The target is a bacterial microcompartments protein.

Target sequence: MGLVFRAIGAIELISVAKGFLVADGMVKSADVKLLAARTLCPGKFIVIVAGQVGAVSSSLEMGLSIGGEAVSDFTSIPNVHPAVFPALMCSTELDTMKDLGVVETMSATSAIEAADAAAKASKVSLIEIRIGQGMGAKAFLSFSGEISDVRSALKSARSVVEDRGLLVDAVVISAPDRQLKDAIR

Starting minibinder sequence: SAEAYFNLYIAYLKAGDEENAKKAITEFFKRGGRPTEEQWKEALKNGKFHIIRHYIHEMKRYRR

Backbone model:
């Protein structure tokens, strides 16, 4: 399956039942690929779609309409960096790892947005976008590259989320230890 | 009343006045406004995504 989608959209909800309705409505209303429709923690849900810009936009509009007051955040990225998809799907291959950046966010949708910004800012390799699964609806993104590129990517990623109060923490690790590199793989 | 601010919000959106639209929806929620399903759908019809994001942020801010 090709990973060359032009756009990505995501809706985060405070209701699981509403989340199922949102996901179904989103894929029925436009020609989009459903990348995720699952719980993040008890009472929280994420829906992620990808496709062409117009299709994702129409899908999001339907999802927001269905979600109503249960919507807690959403994002729409009409020209998403292609590296976002393998990082989100946990299929990124790492040849080498130099310096490391990690940005932790309060929401899954903001992690996706921050990862797109990081990838566009400099020549970093996205490692992963981790959402849910024991993070209580928090998320993180990680990326590797030369120190100046990592610092630039981190700055861009934080600027996307910090004004909305969604930044938890952001760190740069210069020359990460071999044991840490092995654990990240 | 809270309802008057929601009507102002829609009017400002239709006029393309995003700054005043943001102020109006903030006042709506600040005064205890809670959108009906019809109001939410009208907001979605008239607002661009970045304005809807502000709407959701303000809704969460004043829900408690």
């Amino acid at each position: 399956m090709g990973l060359v989608f032009r756009a990505i959209g995501a809706i985060e909800l405070i209701s699981v039942a509403k989340g199922f309705l949102v996901a179904d409505g989103m894929v029925k209303s436009a020609d989009v690929k459903l990348l995720a429709a699952r719980t993040l923690c008890p009472g929280k849900f994420i829906v992620i779609v990808a496709g062409q810009v117009g299709a994702v936009s129409s899908s999001l509009e339907m999802g927001l309409s269905i979600g109503g007051e249960a919507v807690s955040d959403f994002t729409s990225i009409p020209n998403v960096h292609p590296a976002v998809f393998p990082a989100l799907m946990c299929s990124t291959e790492l040849d080498t790892m130099k310096d490391l950046g990690v940005v932790e966010t309060m929401s899954a949708t903001s992690a996706i947005e921050a990862a797109d910004a990081a990838a566009k800012a400099s020549k970093v390799s996205l490692i992963e976008i981790r959402i849910g699964q024991g993070m209580g609806a928090k998320a993180f993104l990680s990326f590797s590259g030369e120190i100046s590129d990592v610092r630039s990517a981190l700055k861009s990623a934080r600027s996307v989320v910090e004004d909305r109060g969604l930044l938890v923490d952001a760190v740069v690790i210069s020359a990460p230890d071999r044991q840490l590199k092995d654990a990240i793989r | 009343s809270a309802e008057a601010y929601f009507n102002l919000y829609i009017a400002y959106l239709k006029a393309g006045d995003e700054e005043n639209a943001k102020k109006a929806i903030t006042e709506f929620f600040k005064r205890g406004g809670r959108p009906t399903e019809e109001q939410w759908k009208e907001a979605l019809k008239n607002g661009k995504f970045h304005i809807i994001r502000h709407y959701i942020h303000e809704m969460k801010r004043y829900r408690r």

All structures and effects on binding described here are inferred by computation, not measured.

What happens when the binder has glutamate in place of both Lys41 and Arg53, and glutamine in place of Lys60? The combination is predicted to be strongly deleterious, so the starting design remains the parent, meaning the best so far. No reliable binding pose emerges. Arg53 forms salt bridges with the target's Asp73 and Glu113, which would probably repel glutamate. Lys60's hydrogen bond to the backbone of target Ser72 is also at risk.

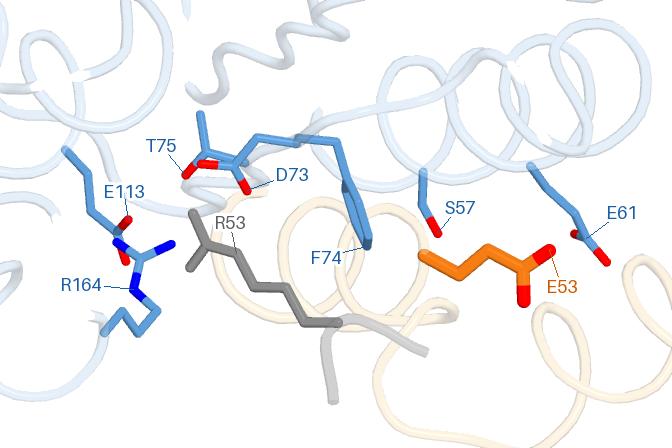
Glutamate (orange) in place of binder Arg53 (gray), overlaid on the parent's pose, with target residues including Asp73 and Glu113 (blue). These views use one predicted model apiece and draw its polar contacts as dashes; only those that persist from model to model count as bonds in the text.

How does the binder fare with aspartate in place of Gly32 and glutamine in place of Lys41? This pair is predicted to be beneficial, and the design becomes the parent. Lys41 only grazes target Ser65, whereas glutamine's amide hydrogen-bonds to both its backbone and side chain. That probably explains the gain, since loop position 32 has no lasting target contact. Elsewhere, binder Arg63 gains a salt bridge to target Glu69, while binder Arg53 loses its bridge to Asp73.

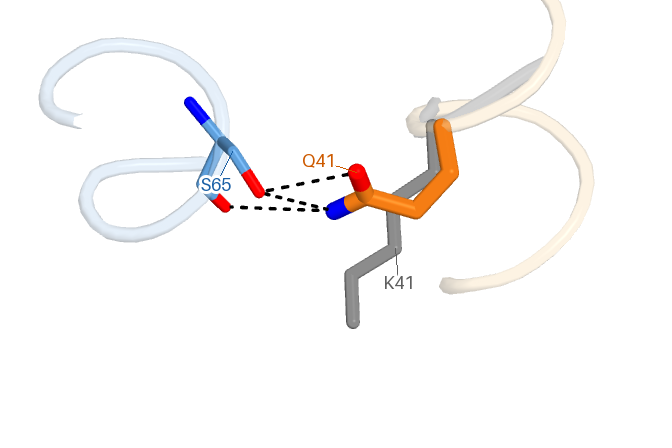
Glutamine in place of binder Lys41, beside target Ser65.

What about alanine in place of Ile52 and arginine in place of Met59? Together they are predicted to be strongly deleterious, and the parent stays. Arginine rests against target Glu69 and hydrogen-bonds to the backbone of target Val71, residues that methionine only brushes. Alanine still touches target Phe74, but its lone methyl group presumably covers the ring too poorly.

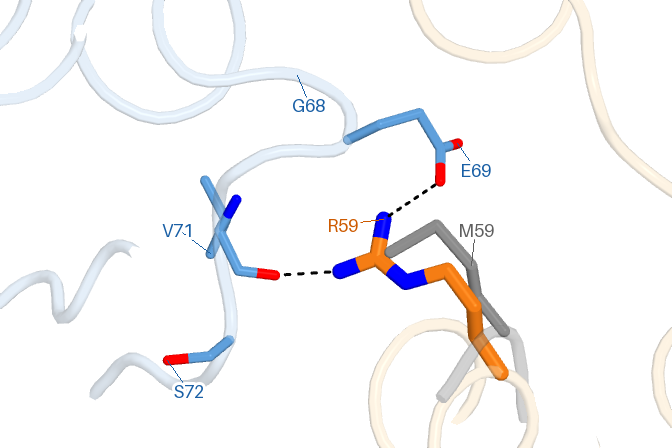
Arginine in place of binder Met59, near target Glu69 and Val71.

What follows from lysine in place of Gln41, glutamate in place of His50 and phenylalanine in place of Tyr55? The set is predicted to be deleterious and is dropped. Lysine gives up the hydrogen bonds to target Ser65, and binder Arg63 loses its salt bridge. Positions 50 and 55 make no consistent target contact, so the loss of glutamine is the likeliest cause.

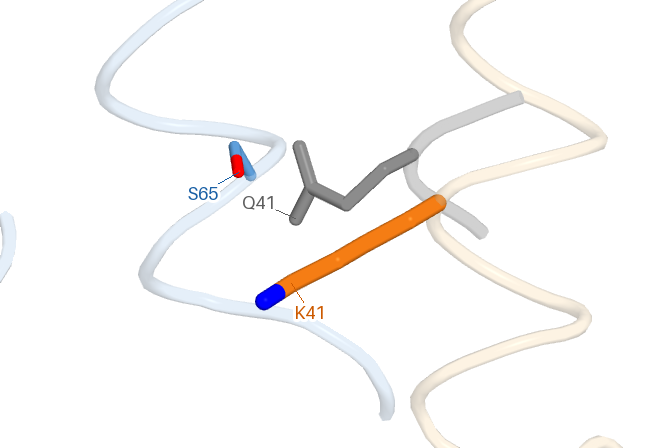
Lysine in place of binder Gln41, beside target Ser65.

How does the parent respond to serine in place of Gly47 and alanine in place of Ile52? The effect is predicted to be strongly deleterious, and neither is kept. The binder cannot be placed with confidence. Trimming Ile52 again may weaken packing against target Phe74, although the loop glycine, which has no steady partner on the target, could matter for the fold.

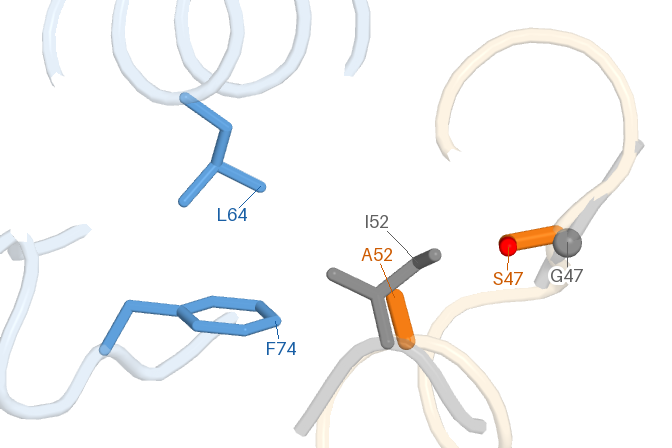
Serine in place of binder Gly47 and alanine in place of Ile52, overlaid on the parent's pose near target Leu64 and Phe74.

What if the binder takes glutamine in place of Leu44 and leucine in place of both Phe49 and Ile52? These replacements are predicted to be highly deleterious and are discarded. The new pose is uncertain. In the parent, Leu44 lies against the target's Leu64 and Ser65, while Phe49 spans a helix and a strand, touching target Leu60, Leu64 and Phe74 among others. A polar amide and a smaller side chain at 49 plausibly fit this greasy patch less well.

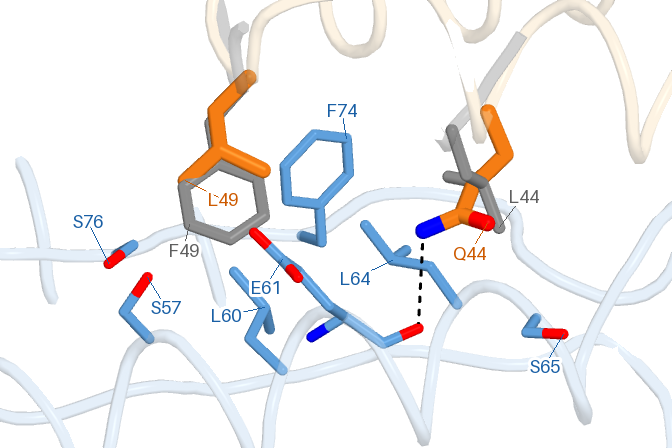
Glutamine in place of binder Leu44 and leucine in place of Phe49, near target Leu60, Leu64 and Phe74.

What comes of proline in place of Arg34, tryptophan in place of Ile52 and valine in place of Lys60? The parent stays, as the trio is predicted to be strongly deleterious. No dependable complex is found. Tryptophan may crowd target Phe74, and valine's side chain cannot hydrogen-bond to target Ser72. Arg34 hardly reaches target Glu69, but proline could reshape the binder's loop.

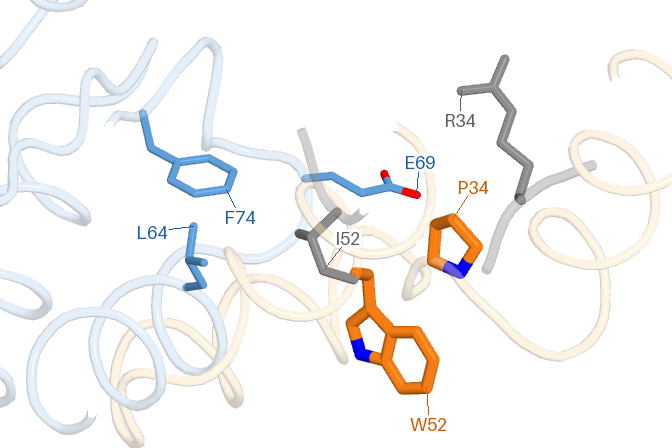
Proline in place of binder Arg34 and tryptophan in place of Ile52, overlaid on the parent's pose near target Glu69 and Phe74.

And histidine in place of Phe49, with serine in place of Ile56? This pairing is predicted to be severely deleterious and is set aside. It leaves the pose unresolved. The parent's Ile56 covers the target's Val71, Ser72 and Phe74, so both replacements bring polarity to the surroundings of Phe74, probably at the cost of hydrophobic burial.

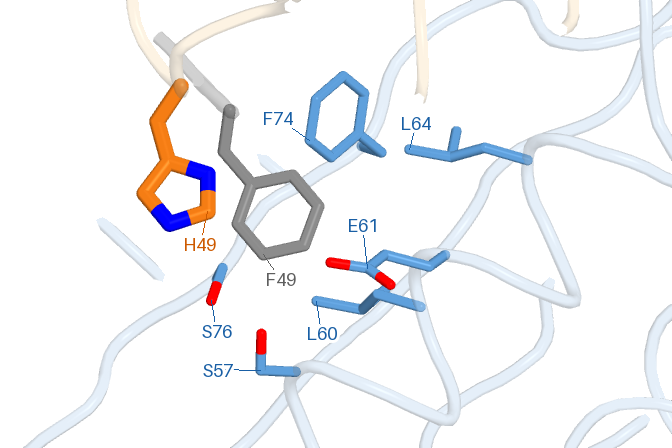
Histidine in place of binder Phe49, overlaid on the parent's pose near target Leu60, Leu64 and Phe74.

What is the effect of glycine in place of Trp40 and asparagine in place of Met59? It is predicted to be strongly deleterious, leaving the parent unchanged. The design finds no convincing pose. Trp40 lies against target Leu64 and Gly68 and hydrogen-bonds to the Leu64 backbone. Glycine removes that whole side chain and may loosen the binder's helix, likely a greater loss than methionine's glancing contacts.

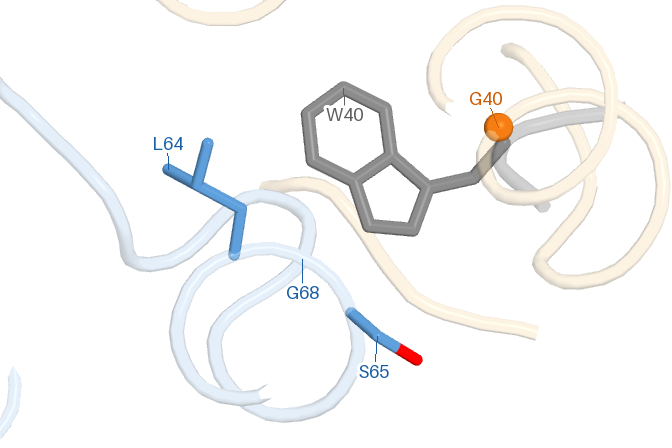
Glycine in place of binder Trp40, overlaid on the parent's pose near target Leu64 and Gly68.

How do asparagine in place of Glu37, phenylalanine in place of Leu44 and alanine in place of Arg63 play out? Jointly they are predicted to be highly deleterious, and none is retained. With no trustworthy pose, the cause is open. Phenylalanine may be too bulky beside target Leu64, and alanine cannot keep the salt bridge to target Glu69. Glu37 only skims target Ser65.

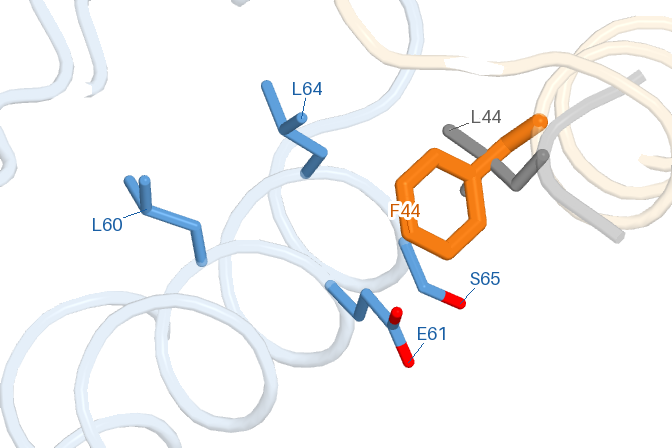
Phenylalanine in place of binder Leu44, near target Leu64 and Ser65.

What if the design has lysine in place of Phe49, leucine in place of Ile52 and glutamine in place of Arg53? That change is predicted to be strongly deleterious, so the parent stands. No clear binding mode results. All three original residues press on target Phe74. Lysine would put a charge on a hydrophobic surface, and neutral glutamine cannot form a salt bridge with target Glu113.

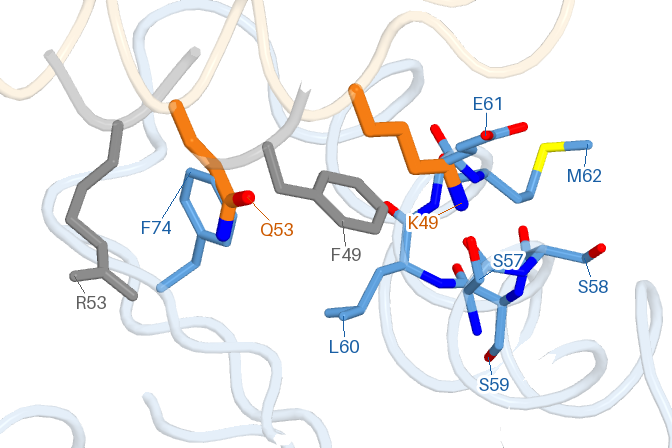
Lysine in place of binder Phe49 and glutamine in place of Arg53, overlaid on the parent's pose near target Leu60, Glu61 and Phe74.

What about phenylalanine in place of Leu44, lysine in place of Arg53 and arginine in place of His57? The set is predicted to be severely deleterious and goes no further. Its pose is unreliable. Lysine keeps the charge but may miss arginine's hydrogen bond to the backbone of target Phe74. Arginine at 57 could repel target Arg164, which histidine lightly touches, and phenylalanine may again be too large.

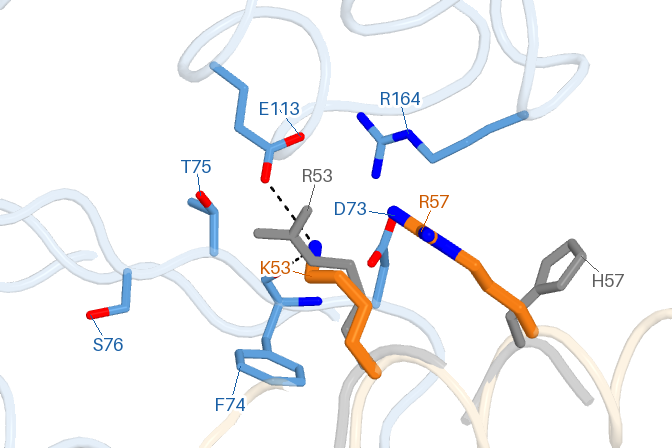
Lysine in place of binder Arg53 and arginine in place of His57, near target Phe74, Glu113 and Arg164.

Where do valine in place of Leu44 and leucine in place of Arg53 lead? They are predicted to be strongly deleterious together, and both are dropped. The binder has no well-defined placement. Valine may fall short of target Leu64, while leucine offers neither the charge nor the hydrogen bonding of Arg53.

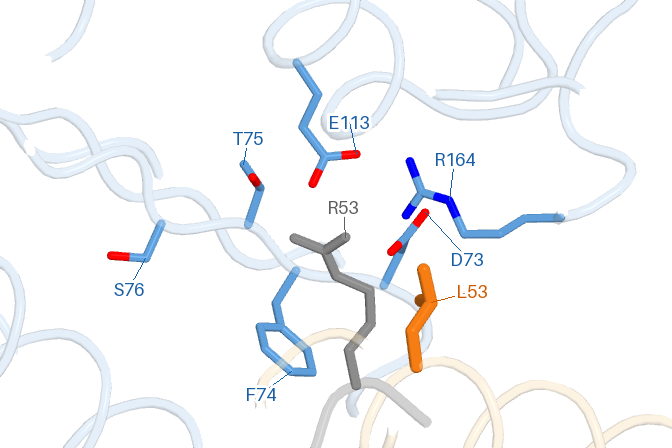
Leucine in place of binder Arg53, near target Asp73, Phe74 and Glu113.

What happens with tryptophan in place of Phe6, phenylalanine in place of Tyr55 and arginine in place of Met59? The combination is predicted to be strongly beneficial, making this design the parent. Where methionine made only faint contact, arginine hydrogen-bonds to the backbones of target Gly68 and Val71 and leans on Glu69. Binder Arg53 also regains its bridge to target Asp73 and meets target Thr75.

Positions 6 and 55 have no stable target contact, so arginine is the likeliest contributor, though indirect help from the others is possible. Its earlier poor showing probably reflects the accompanying alanine at 52.

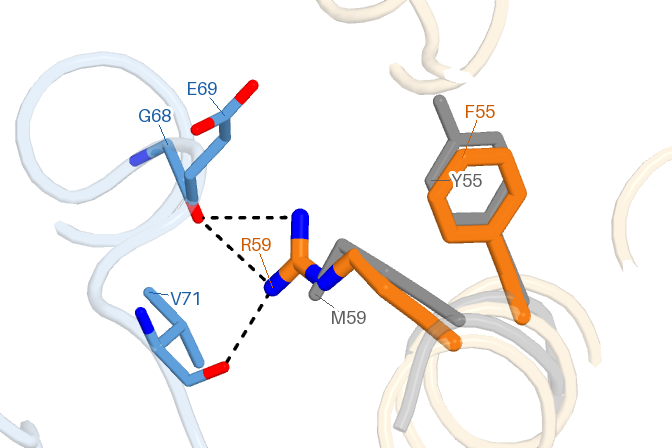
Arginine in place of binder Met59 and phenylalanine in place of Tyr55, with target Gly68, Glu69 and Val71.

How does this parent take histidine in place of Pro35 and threonine in place of Ile56? The pair is predicted to be highly deleterious and is not adopted. No credible pose appears. Threonine is branched like isoleucine but smaller and more polar, so it may cover target Val71 and Phe74 poorly. Pro35 scarcely meets target Glu69 but may stiffen the binder's loop.

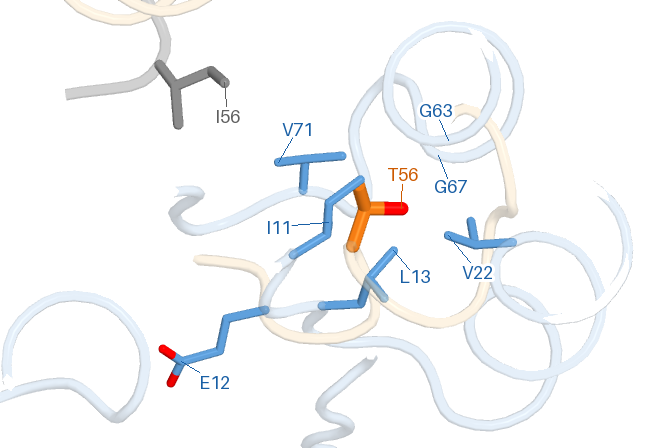
Threonine in place of binder Ile56, overlaid on the parent's pose, with target residues including Gly67 and Val71.

What results from lysine in place of both Glu37 and Phe49? This is predicted to be strongly deleterious, and the parent is kept. Lys49 touches target Phe74 and hydrogen-bonds to the backbone of target Ser76, but abandons the target helix from Ser57 to Leu64, probably the main cost. Position 37 loses its faint contact with target Ser65. Binder Gln41 also loses its bond to that serine's backbone, and binder Arg53 lets go of target Asp73 and Thr75.

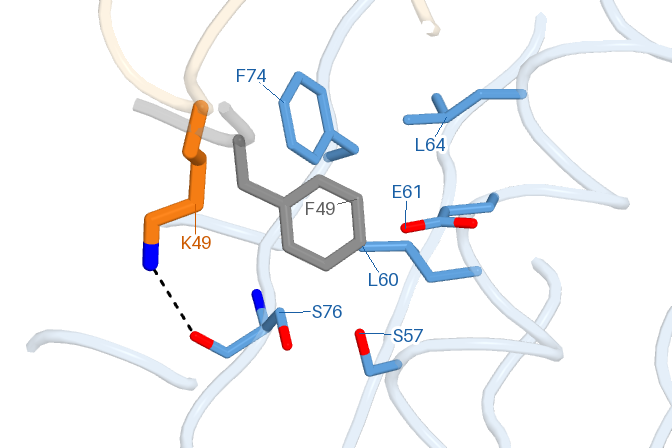
Lysine in place of binder Phe49, near target Leu60, Leu64, Phe74 and Ser76.

The best design overall carries the new residues Trp6, Asp32, Gln41, Phe55 and Arg59. Together they are predicted to be strongly beneficial relative to the start, and the interface is confidently modelled.

Final sequence: SAEAYWNLYIAYLKAGDEENAKKAITEFFKRDGRPTEEQWQEALKNGKFHIIRHFIHERKRYRR

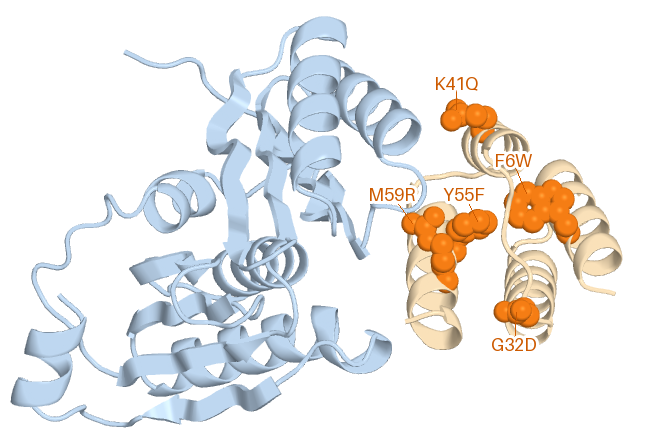
The final complex, with the target pale blue, the binder pale orange and side chains that differ from the start as orange spheres.

The predictions favor a binder with closely fitted hydrophobic side chains over the target's Leu64 and Phe74: aromatic Trp40 and Phe49, and aliphatic Leu44, Ile52 and Ile56. Around this core, they favor polar side chains that reach the target's exposed backbone. Binder Gln41 bonds to target Ser65, Arg59 to target Gly68 and Val71, and His57 to target Arg164. Binder Arg53 bonds to the target's Phe74 backbone while pairing with its acidic Asp73 and Glu113.

The predictions disfavor shrinking the core residues, making them polar or charged, adding bulk at binder positions 44 or 52, and giving up Arg53, even for lysine. Because every design combines replacements, these preferences for individual positions remain inferences.